The starting design is a 124-residue nanobody modelled against the side of a helix, and the surface next to it, on a bacterial killer suppression protein. The structures and the binding outcomes described here are all computed predictions, with no affinity measurement behind them.

Target sequence: MEVLFATRKLQRRLNSMAELRKAYGDPMARKIALRLQQMSAARHLGDLRNLPGRWHELTGDLQDCLACDLAGPYRLIFRPTEESPPRSAGGGLDWSAVDSVTVTDIDDYH

Starting nanobody sequence: QVQLQESGGGLVQAGGSLRLSCAASGRTSSINNVGWFRQAPGKEREFVATVSWIGDIPVYADFVKGRFTLSRDNAKNMVYLQMNSLKPEDTAVYYCGAGPGIVFSRSSEGYDYWGQGTQVTVSS

Here is the predicted structure of the unmutated complex.
């Protein structure tokens, strides 16, 4: 699946193991790398649903965004790259129809 | 600063098997992905398979269809491509490429370091 980054700054920080380690330390850097690789290797979002990492849709102000677990309280935030993403009959995202995502943030409740 | 050396190529009859090896040396901590590409005469370099040093998530081109298997030995900085059920269409020079990117690249442009290649010839 295509994995993009919301900004060039984010891309430089997240798509390099050296930059990841510098920004987050080694344990967090390895977890971020694993999640990005799971996303990149998947055919679409549907392939992620059954992988470790608690992949799920967000609500409220982050409607149409998704998250997965990192280390500790941190999570990786991303969205479908398409502005009007495909919907399931239940109103959520059609995960099997989303094959490009954009990483927007690493979030903590801190 | 990274050197790559392929080995294991040769001549094999259709239906046969070969195991390619890619040995990485130098500043291997600067690479995250090691991939195999191939190039037949008159064609562009084509993605075959890739795997990460960090995770164990292999990615294959669609034409592989379960015939090839990537594996790695991190202690030896080795990546292997087991090629089974070989066809004449698999005849090419096989290249090992390495790059720093975390997300997998299926394009040769995602890889900064290349070996010299190893010839695979599949006779009918």
């Amino acid at each position: 699946m295509e994995v993009l980054f919301a900004t060039r700054k984010l891309q430089r920080r997240l798509n390099s193991m050296a930059e990841l380690r510098k920004a987050y330390g080694d344990p967090m850097a390895r977890k971020i790398a694993l999640r990005l690789q799971q996303m990149s290797a998947a055919r679409h979002l549907g392939d992620l649903r059954n992988l470790p990492g608690r992949w799920h849709e967000l609500t409220g102000d982050l409607q149409d965004c998704l998250a997965c677990d990192l280390a500790g309280p941190y999570r990786l935030i991303f969205r479908p790259t398409e502005e009007s993403p495909p919907r399931s009959a239940g109103g959520g995202l059609d995960w099997s129809a989303v094959d490009s995502v954009t990483v927007t943030d690493i979030d903590d409740y801190h | 600063q990274v050197q790559l050396q392929e080995s294991g190529g040769g001549l094999v009859q259709a239906g046969g098997s070969l195991r390619l090896s890619c040995a990485a040396s130098g500043r291997t901590s600067s690479i995250n992905n090691v991939g195999w590409f191939r190039q037949a005469p008159g064609k562009e370099r084509e993605f075959v398979a890739t795997v990460s040093w960090i995770g164990d998530i292999p990615v294959y081109a669609d034409f592989v269809k379960g015939r090839f298997t990537l594996s790695r030995d991190n202690a030896k900085n080795m990546v292997y491509l087991q090629m089974n059920s070989l066809k004449p269409e698999d005849t090419a020079v096989y290249y090992c490429g390495a790059g720093p990117g975390i997300v997998f690249s299926r394009s040769s442009e995602g890889y900064d370091y290349w070996g010299q290649g190893t010839q695979v010839t599949v006779s009918s």

Residues are numbered sequentially along each chain, not by an antibody scheme. The target helix presents Ala33, Leu36, Gln37, Gln38, Ser40 and Ala41. From the binder's CDR2, Ser52 hydrogen-bonds to Gln37, Ile54 rests against Met17 and Ala33, Ile57 against Gln37 and Gln38, and Val59 against Ala41. In CDR3, Ile102 sits between the helix and the target's Asn15, Ser16, Met17 and Leu20, while Val103 reaches Val3 on a target strand. The binder's Phe104 lies along the helix, and its Arg106 hydrogen-bonds to the backbone of Ser40. Each candidate carries one binder substitution and is compared with the reference, the best design up to that point.

Ile102Met is predicted to bind much more weakly. The isoleucine contacts the target's Asn15, Ser16, Met17, Leu20, Ala33, Leu36 and Gln37, and its backbone hydrogen-bonds to Asn15 and Gln37. With methionine the binder cannot be placed reliably, so there are no new contacts to compare. A flexible, unbranched chain may fit this largely hydrophobic pocket poorly.

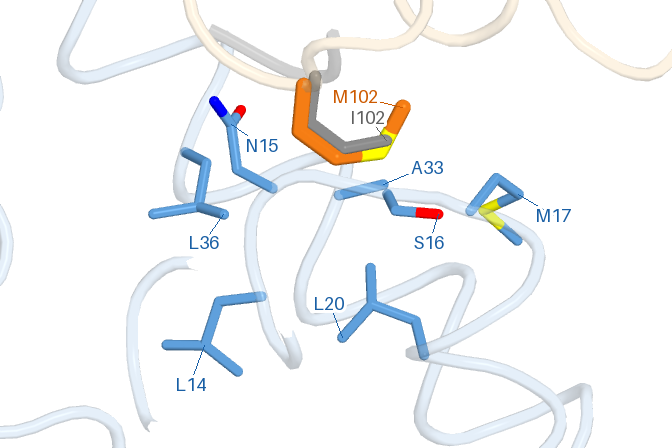
Ile102Met among the target's Asn15, Met17, Leu20, Ala33 and Leu36, with the old side chain in gray, the new one in orange and target residues in blue. Only one of the repeated predictions is pictured each time, with dashes for its possible hydrogen bonds; a bond that most other predictions lack is treated as absent in the text.

With Gly101Ser, the modelled interface improves, and this candidate becomes the reference. Glycine and serine both only graze the target's Asn15, so the contacts do not explain the gain. One possibility is that replacing glycine restricts the CDR3 backbone beside Ile102.

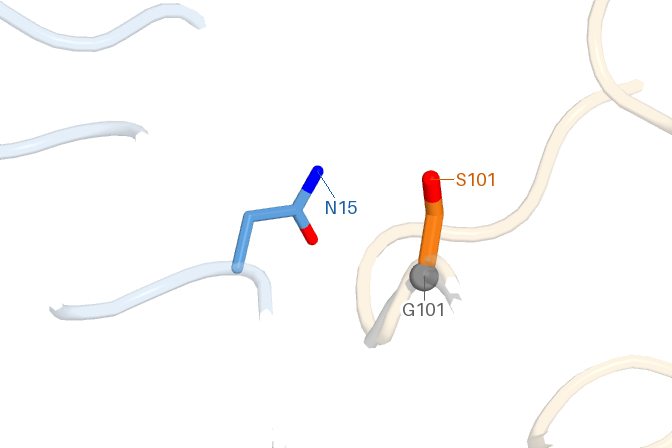
Gly101Ser beside the target's Asn15.

Gly55Thr is expected to be a stronger binder and is carried forward with Ser101. The CDR2 glycine makes only marginal contact with the target's Gln37, whereas threonine hydrogen-bonds to it and also meets Leu34. With both a hydroxyl and a methyl group, threonine seems well suited to a spot where polar and hydrophobic side chains are neighbours.

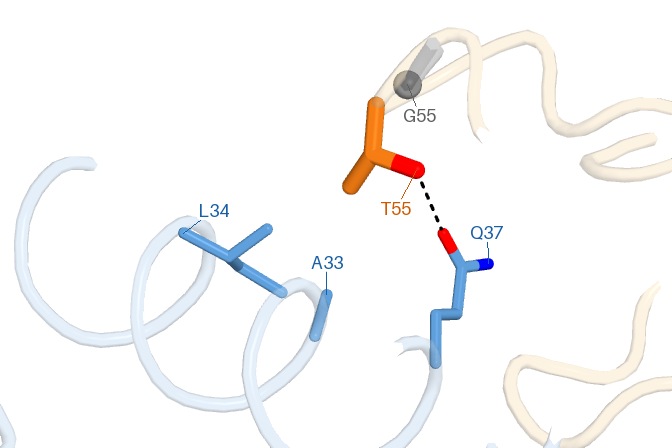
Gly55Thr with the target's Ala33, Leu34 and Gln37.

Ile102Trp is predicted to destabilize the complex severely. In the reference, Ile102 holds its pocket contacts and also forms a backbone-to-backbone hydrogen bond with the target's Asn15. The tryptophan candidate yields no trustworthy binding geometry. Its rigid double ring is probably too large for the space bounded by Met17, Leu20, Ala33 and Leu36.

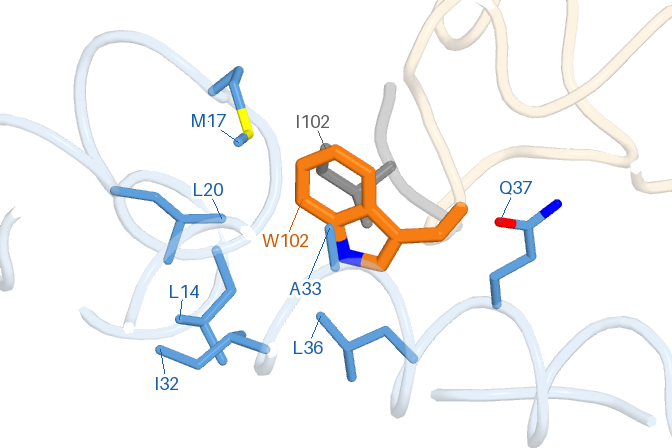
Ile102Trp among the target's Met17, Leu20, Ala33, Leu36 and Gln37.

Val103Leu ranks about level with the reference and is not retained. In CDR3, valine now contacts the target's Val3, Phe5 and Asn15 and hydrogen-bonds to Asn15 through its backbone. Leucine keeps all of this and extends to Leu36. The patch appears to have room for a longer aliphatic side chain without rewarding it.

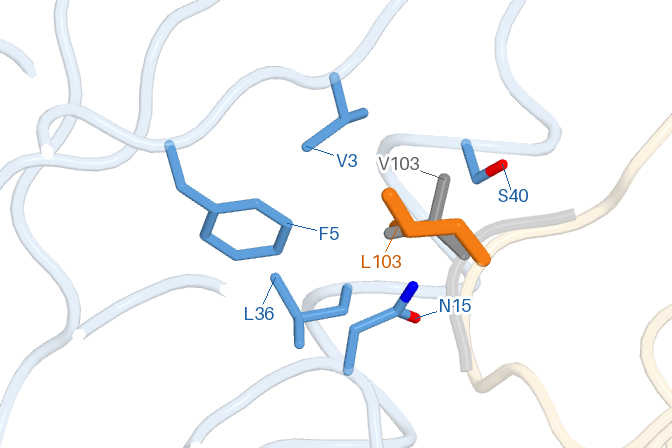
Val103Leu with the target's Val3, Phe5, Asn15 and Leu36.

The modelled interface deteriorates sharply with Ile57Val. Isoleucine in this CDR2 position lies against the target's Gln37 and Gln38, while valine, one carbon smaller, reaches only Gln37. Although glutamine ends in a polar amide, its methylene groups offer a nonpolar surface, and leaving that of Gln38 uncovered may account for the loss.

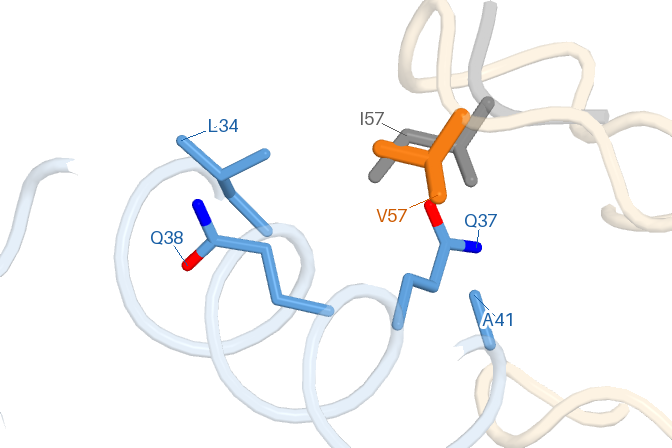
Ile57Val with the target's Leu34, Gln37, Gln38 and Ala41.

Val103Asn ranks far worse. Asparagine keeps the backbone hydrogen bond to the target's Asn15 and adds a bond to the backbone of Val3, and the binder's Ser101 gains one to Asn15. However, valine's packing against Val3, Phe5 and Asn15 disappears. Since leucine is tolerated here, the likely requirement is nonpolar surface, which the added hydrogen bonds do not replace.

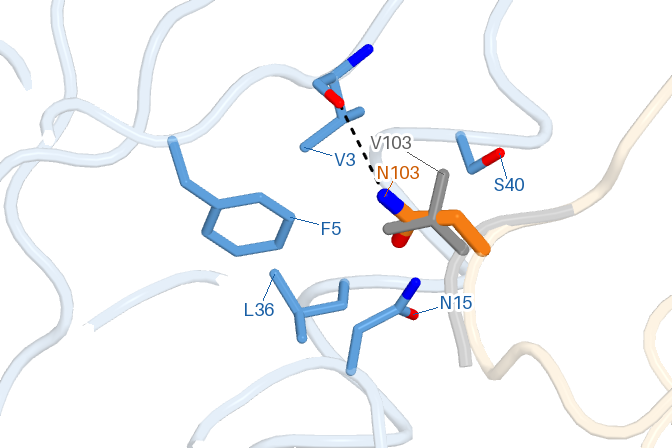
Val103Asn with the target's Val3, Phe5 and Asn15.

Ile102Met, now made in the reference carrying Thr55 and Ser101, is expected to be a far weaker binder. This time its contacts can be examined. Methionine stays in the pocket but loses the packing against the target's Leu20 and Gln37, along with the backbone-to-backbone bond to Asn15. The binder's Val103 also loses its packing against Asn15, although Ser101 gains a hydrogen bond there. This suggests that isoleucine's branched shape both fills the pocket and positions the surrounding loop.

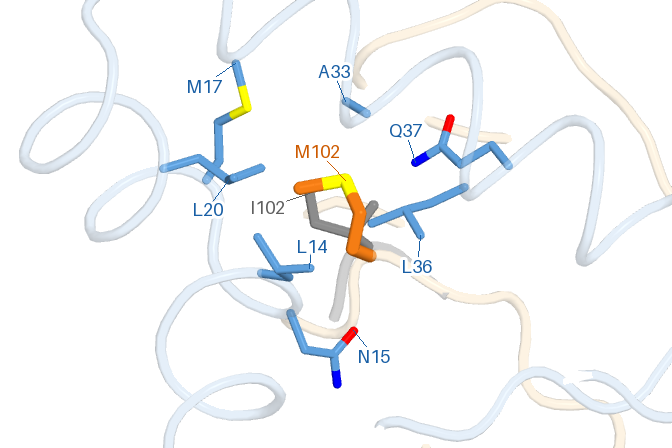
Ile102Met with the target's Asn15, Met17, Leu20, Leu36 and Gln37.

For Ser52Leu, predicted binding is much weaker. The CDR2 serine's hydrogen bond to the target's Gln37 gives way to nonpolar contact with Gln37 and Ala41. The binder's Ile54 and Thr55 gain backbone hydrogen bonds to Gln37, and Ile54 also leans against it, but Ile57 comes away from Gln37 and Gln38, and Val103 loses its packing against Asn15. The bulkier residue appears to rearrange its neighbours as well as removing a polar partner.

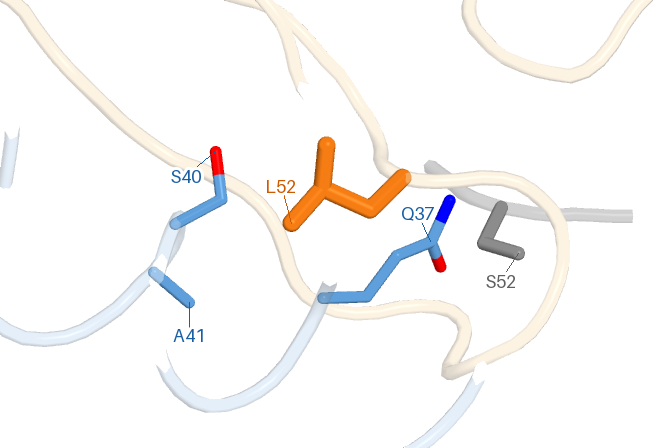
Ser52Leu with the target's Gln37, Ser40 and Ala41.

Ser101Glu leaves predicted binding essentially unchanged, so serine stays. Glutamate rests against the target's Asn15, which serine only brushes, but it forms no hydrogen bond or salt bridge there. That such different side chains perform alike is consistent with the earlier gain coming from the removal of glycine.

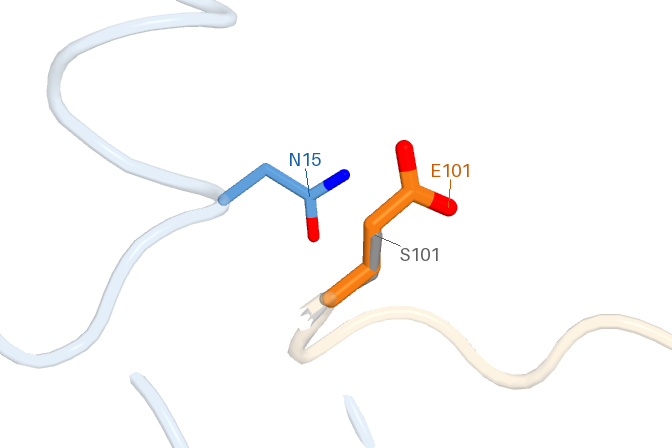
Ser101Glu beside the target's Asn15.

Ile57Thr is predicted to destabilize the complex substantially. Threonine loses isoleucine's contact with the target's Gln38 and keeps only a faint one with Gln37. It is branched like isoleucine but shorter and more polar, and its hydroxyl finds no hydrogen bond with either glutamine. As with valine, too little nonpolar reach is a plausible cause.

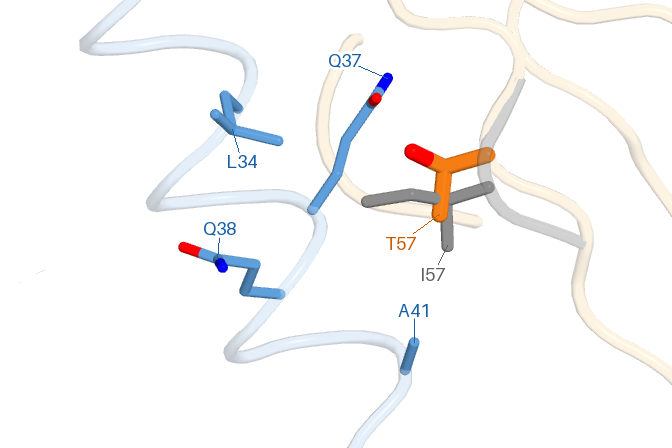
Ile57Thr with the target's Leu34, Gln37, Gln38 and Ala41.

Thr55Ala ranks worse than the reference. Alanine touches the target's Gln37 and hydrogen-bonds to it through the backbone, but it has no hydroxyl and does not reach Leu34. Elsewhere, the binder's Ser52 gains packing against Gln37 and Ile57 against Ala41, while Ile57 and Phe104 lose Gln37 and Ile102 loses Leu20. Glycine and alanine both fall short of threonine, which points to a contribution from its side chain, though the roles of the hydroxyl and methyl cannot be separated.

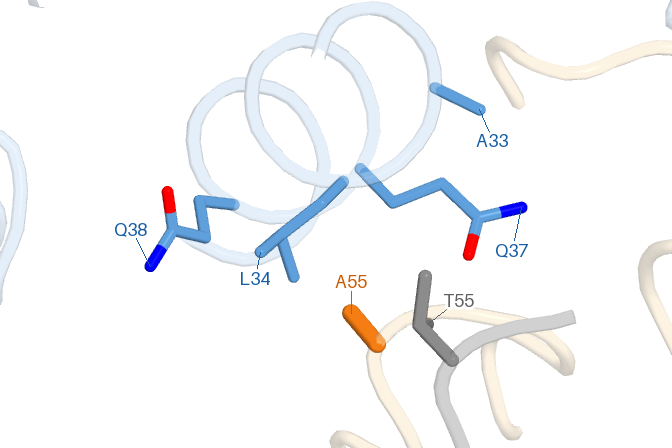
Thr55Ala with the target's Ala33, Leu34, Gln37 and Gln38.

Ile57Leu is expected to be a weaker binder, though by less than the valine and threonine candidates. Leucine keeps the contact with the target's Gln37 and loses Gln38, while the binder's Ser101 gains a hydrogen bond to Asn15. Leucine matches isoleucine in size but branches farther from the backbone, so shape seems to matter as well as bulk. Every replacement tried here gives up Gln38.

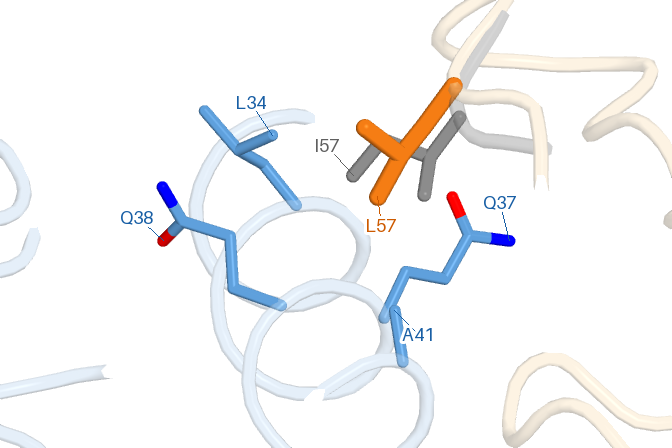
Ile57Leu with the target's Leu34, Gln37, Gln38 and Ala41.

Asn32Ser is predicted to bind more tightly and becomes the reference, keeping Thr55 and Ser101. At this CDR1 position, both asparagine and serine lie at the very edge of contact with the target's Met17. The difference appears next door, where the binder's Asn33 gains a hydrogen bond to Gln37. The smaller residue may let its neighbour settle toward the helix, making the benefit indirect.

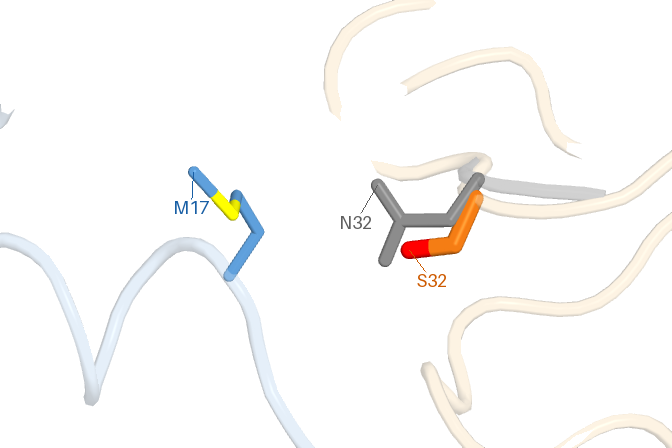
Asn32Ser near the target's Met17.

In this new background, Val103Leu makes no appreciable difference to the ranking, and valine is kept. Leucine again adds the target's Leu36 to the contacts with Val3, Phe5 and Asn15. The hydrogen bonds from the binder's Asn33 to Gln37 and from Arg106 to the Ser40 backbone are lost. Either the extra packing offsets them or they contribute little, so the Asn33 bond remains a tentative explanation for the effect of Ser32.

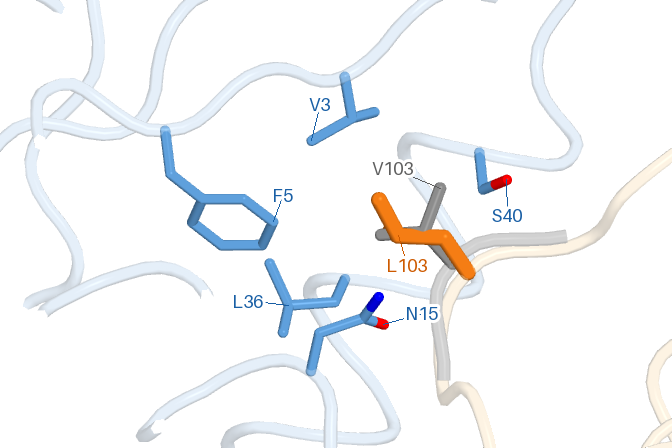
Val103Leu with the target's Val3, Phe5, Asn15, Leu36 and Ser40.

With Ser52Asn, the modelled interface deteriorates greatly. Asparagine is polar, yet it only presses against the target's Gln37 and does not reproduce serine's hydrogen bond. The binder's Thr55 trades its own bond to Gln37 for simple contact, Ile54 loses Ala33, and Ile102 loses its packing against Gln37. Taken with the leucine result, this suggests a tight space where larger side chains disturb the interface whatever their polarity.

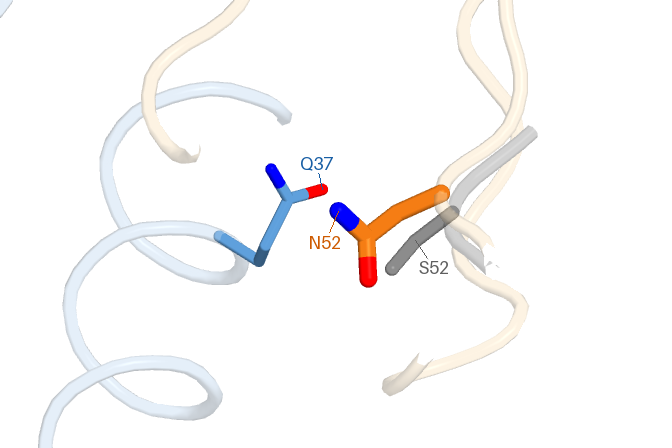
Ser52Asn beside the target's Gln37.

Ile54Leu is predicted to bind about as well as the reference and is not adopted. In CDR2, isoleucine touches the target's Met17 and Ala33, and leucine only Met17. The same exchange is costly at position 57, so position 54 seems less sensitive to shape, perhaps because the hydrophobic contact with Met17 survives.

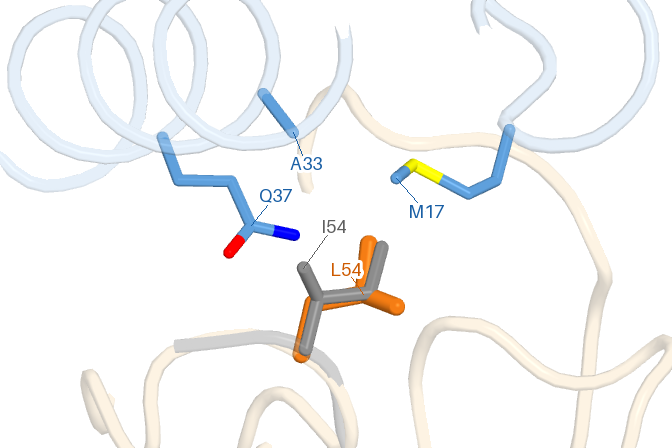
Ile54Leu with the target's Met17, Ala33 and Gln37.

Phe104Tyr ranks worse, and phenylalanine is retained in CDR3. Both rings lie against the target's Gln37, Ser40 and Ala41, and both residues hydrogen-bond to Ser40 through the backbone, so the contacts offer no explanation. The added hydroxyl gains no partner on the target and may carry a cost for being partly removed from water.

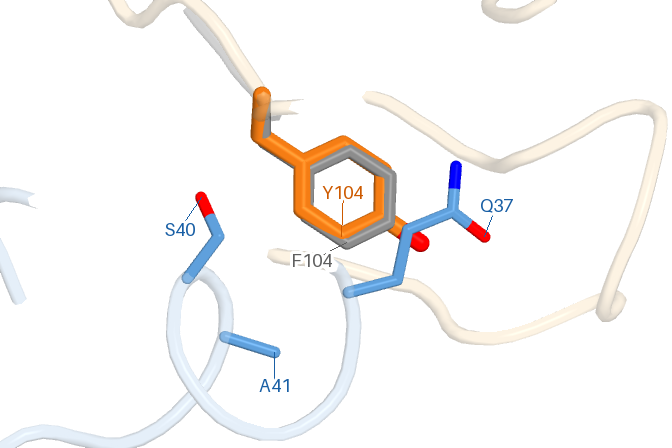
Phe104Tyr with the target's Gln37, Ser40 and Ala41.

The best design overall combines Asn32Ser, Gly55Thr and Gly101Ser. It ranks far better than the starting design, and its interface is predicted with confidence.

Final nanobody sequence: QVQLQESGGGLVQAGGSLRLSCAASGRTSSISNVGWFRQAPGKEREFVATVSWITDIPVYADFVKGRFTLSRDNAKNMVYLQMNSLKPEDTAVYYCGAGPSIVFSRSSEGYDYWGQGTQVTVSS

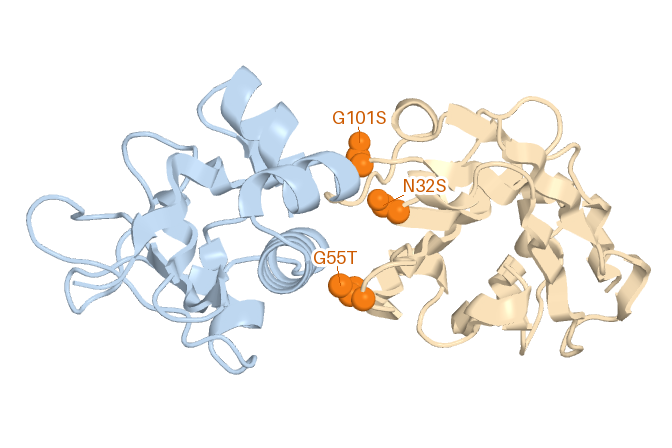
The final complex, with the target in pale blue, the binder in pale orange and the side chains that differ from the start as orange spheres.

For this target, the predictions favor a binder that surrounds Gln37 with small polar groups and fits aliphatic side chains into the surfaces on either side. Binder Ile102 anchors the pocket lined by the target's Met17, Leu20, Ala33 and Leu36, with its backbone bonded to Asn15. Position 103 favors valine or leucine against Val3 and Phe5, position 104 phenylalanine along the helix, and position 57 isoleucine spanning Gln37 and Gln38. Ser52 and Thr55 supply hydrogen bonds to Gln37, joined by Asn33 when position 32 is serine, and Thr55 also covers Leu34. Position 54 accepts isoleucine or leucine against Met17, and position 101 serine or glutamate in place of glycine.

The predictions disfavor methionine or tryptophan at binder position 102, a polar amide at 103, tyrosine at 104, larger residues at 52, smaller ones at 55, and shorter or differently branched ones at 57. An added hydrogen bond does not rescue a candidate that loses well-fitted packing, and even conservative substitutions are predicted to weaken binding where the fit is close.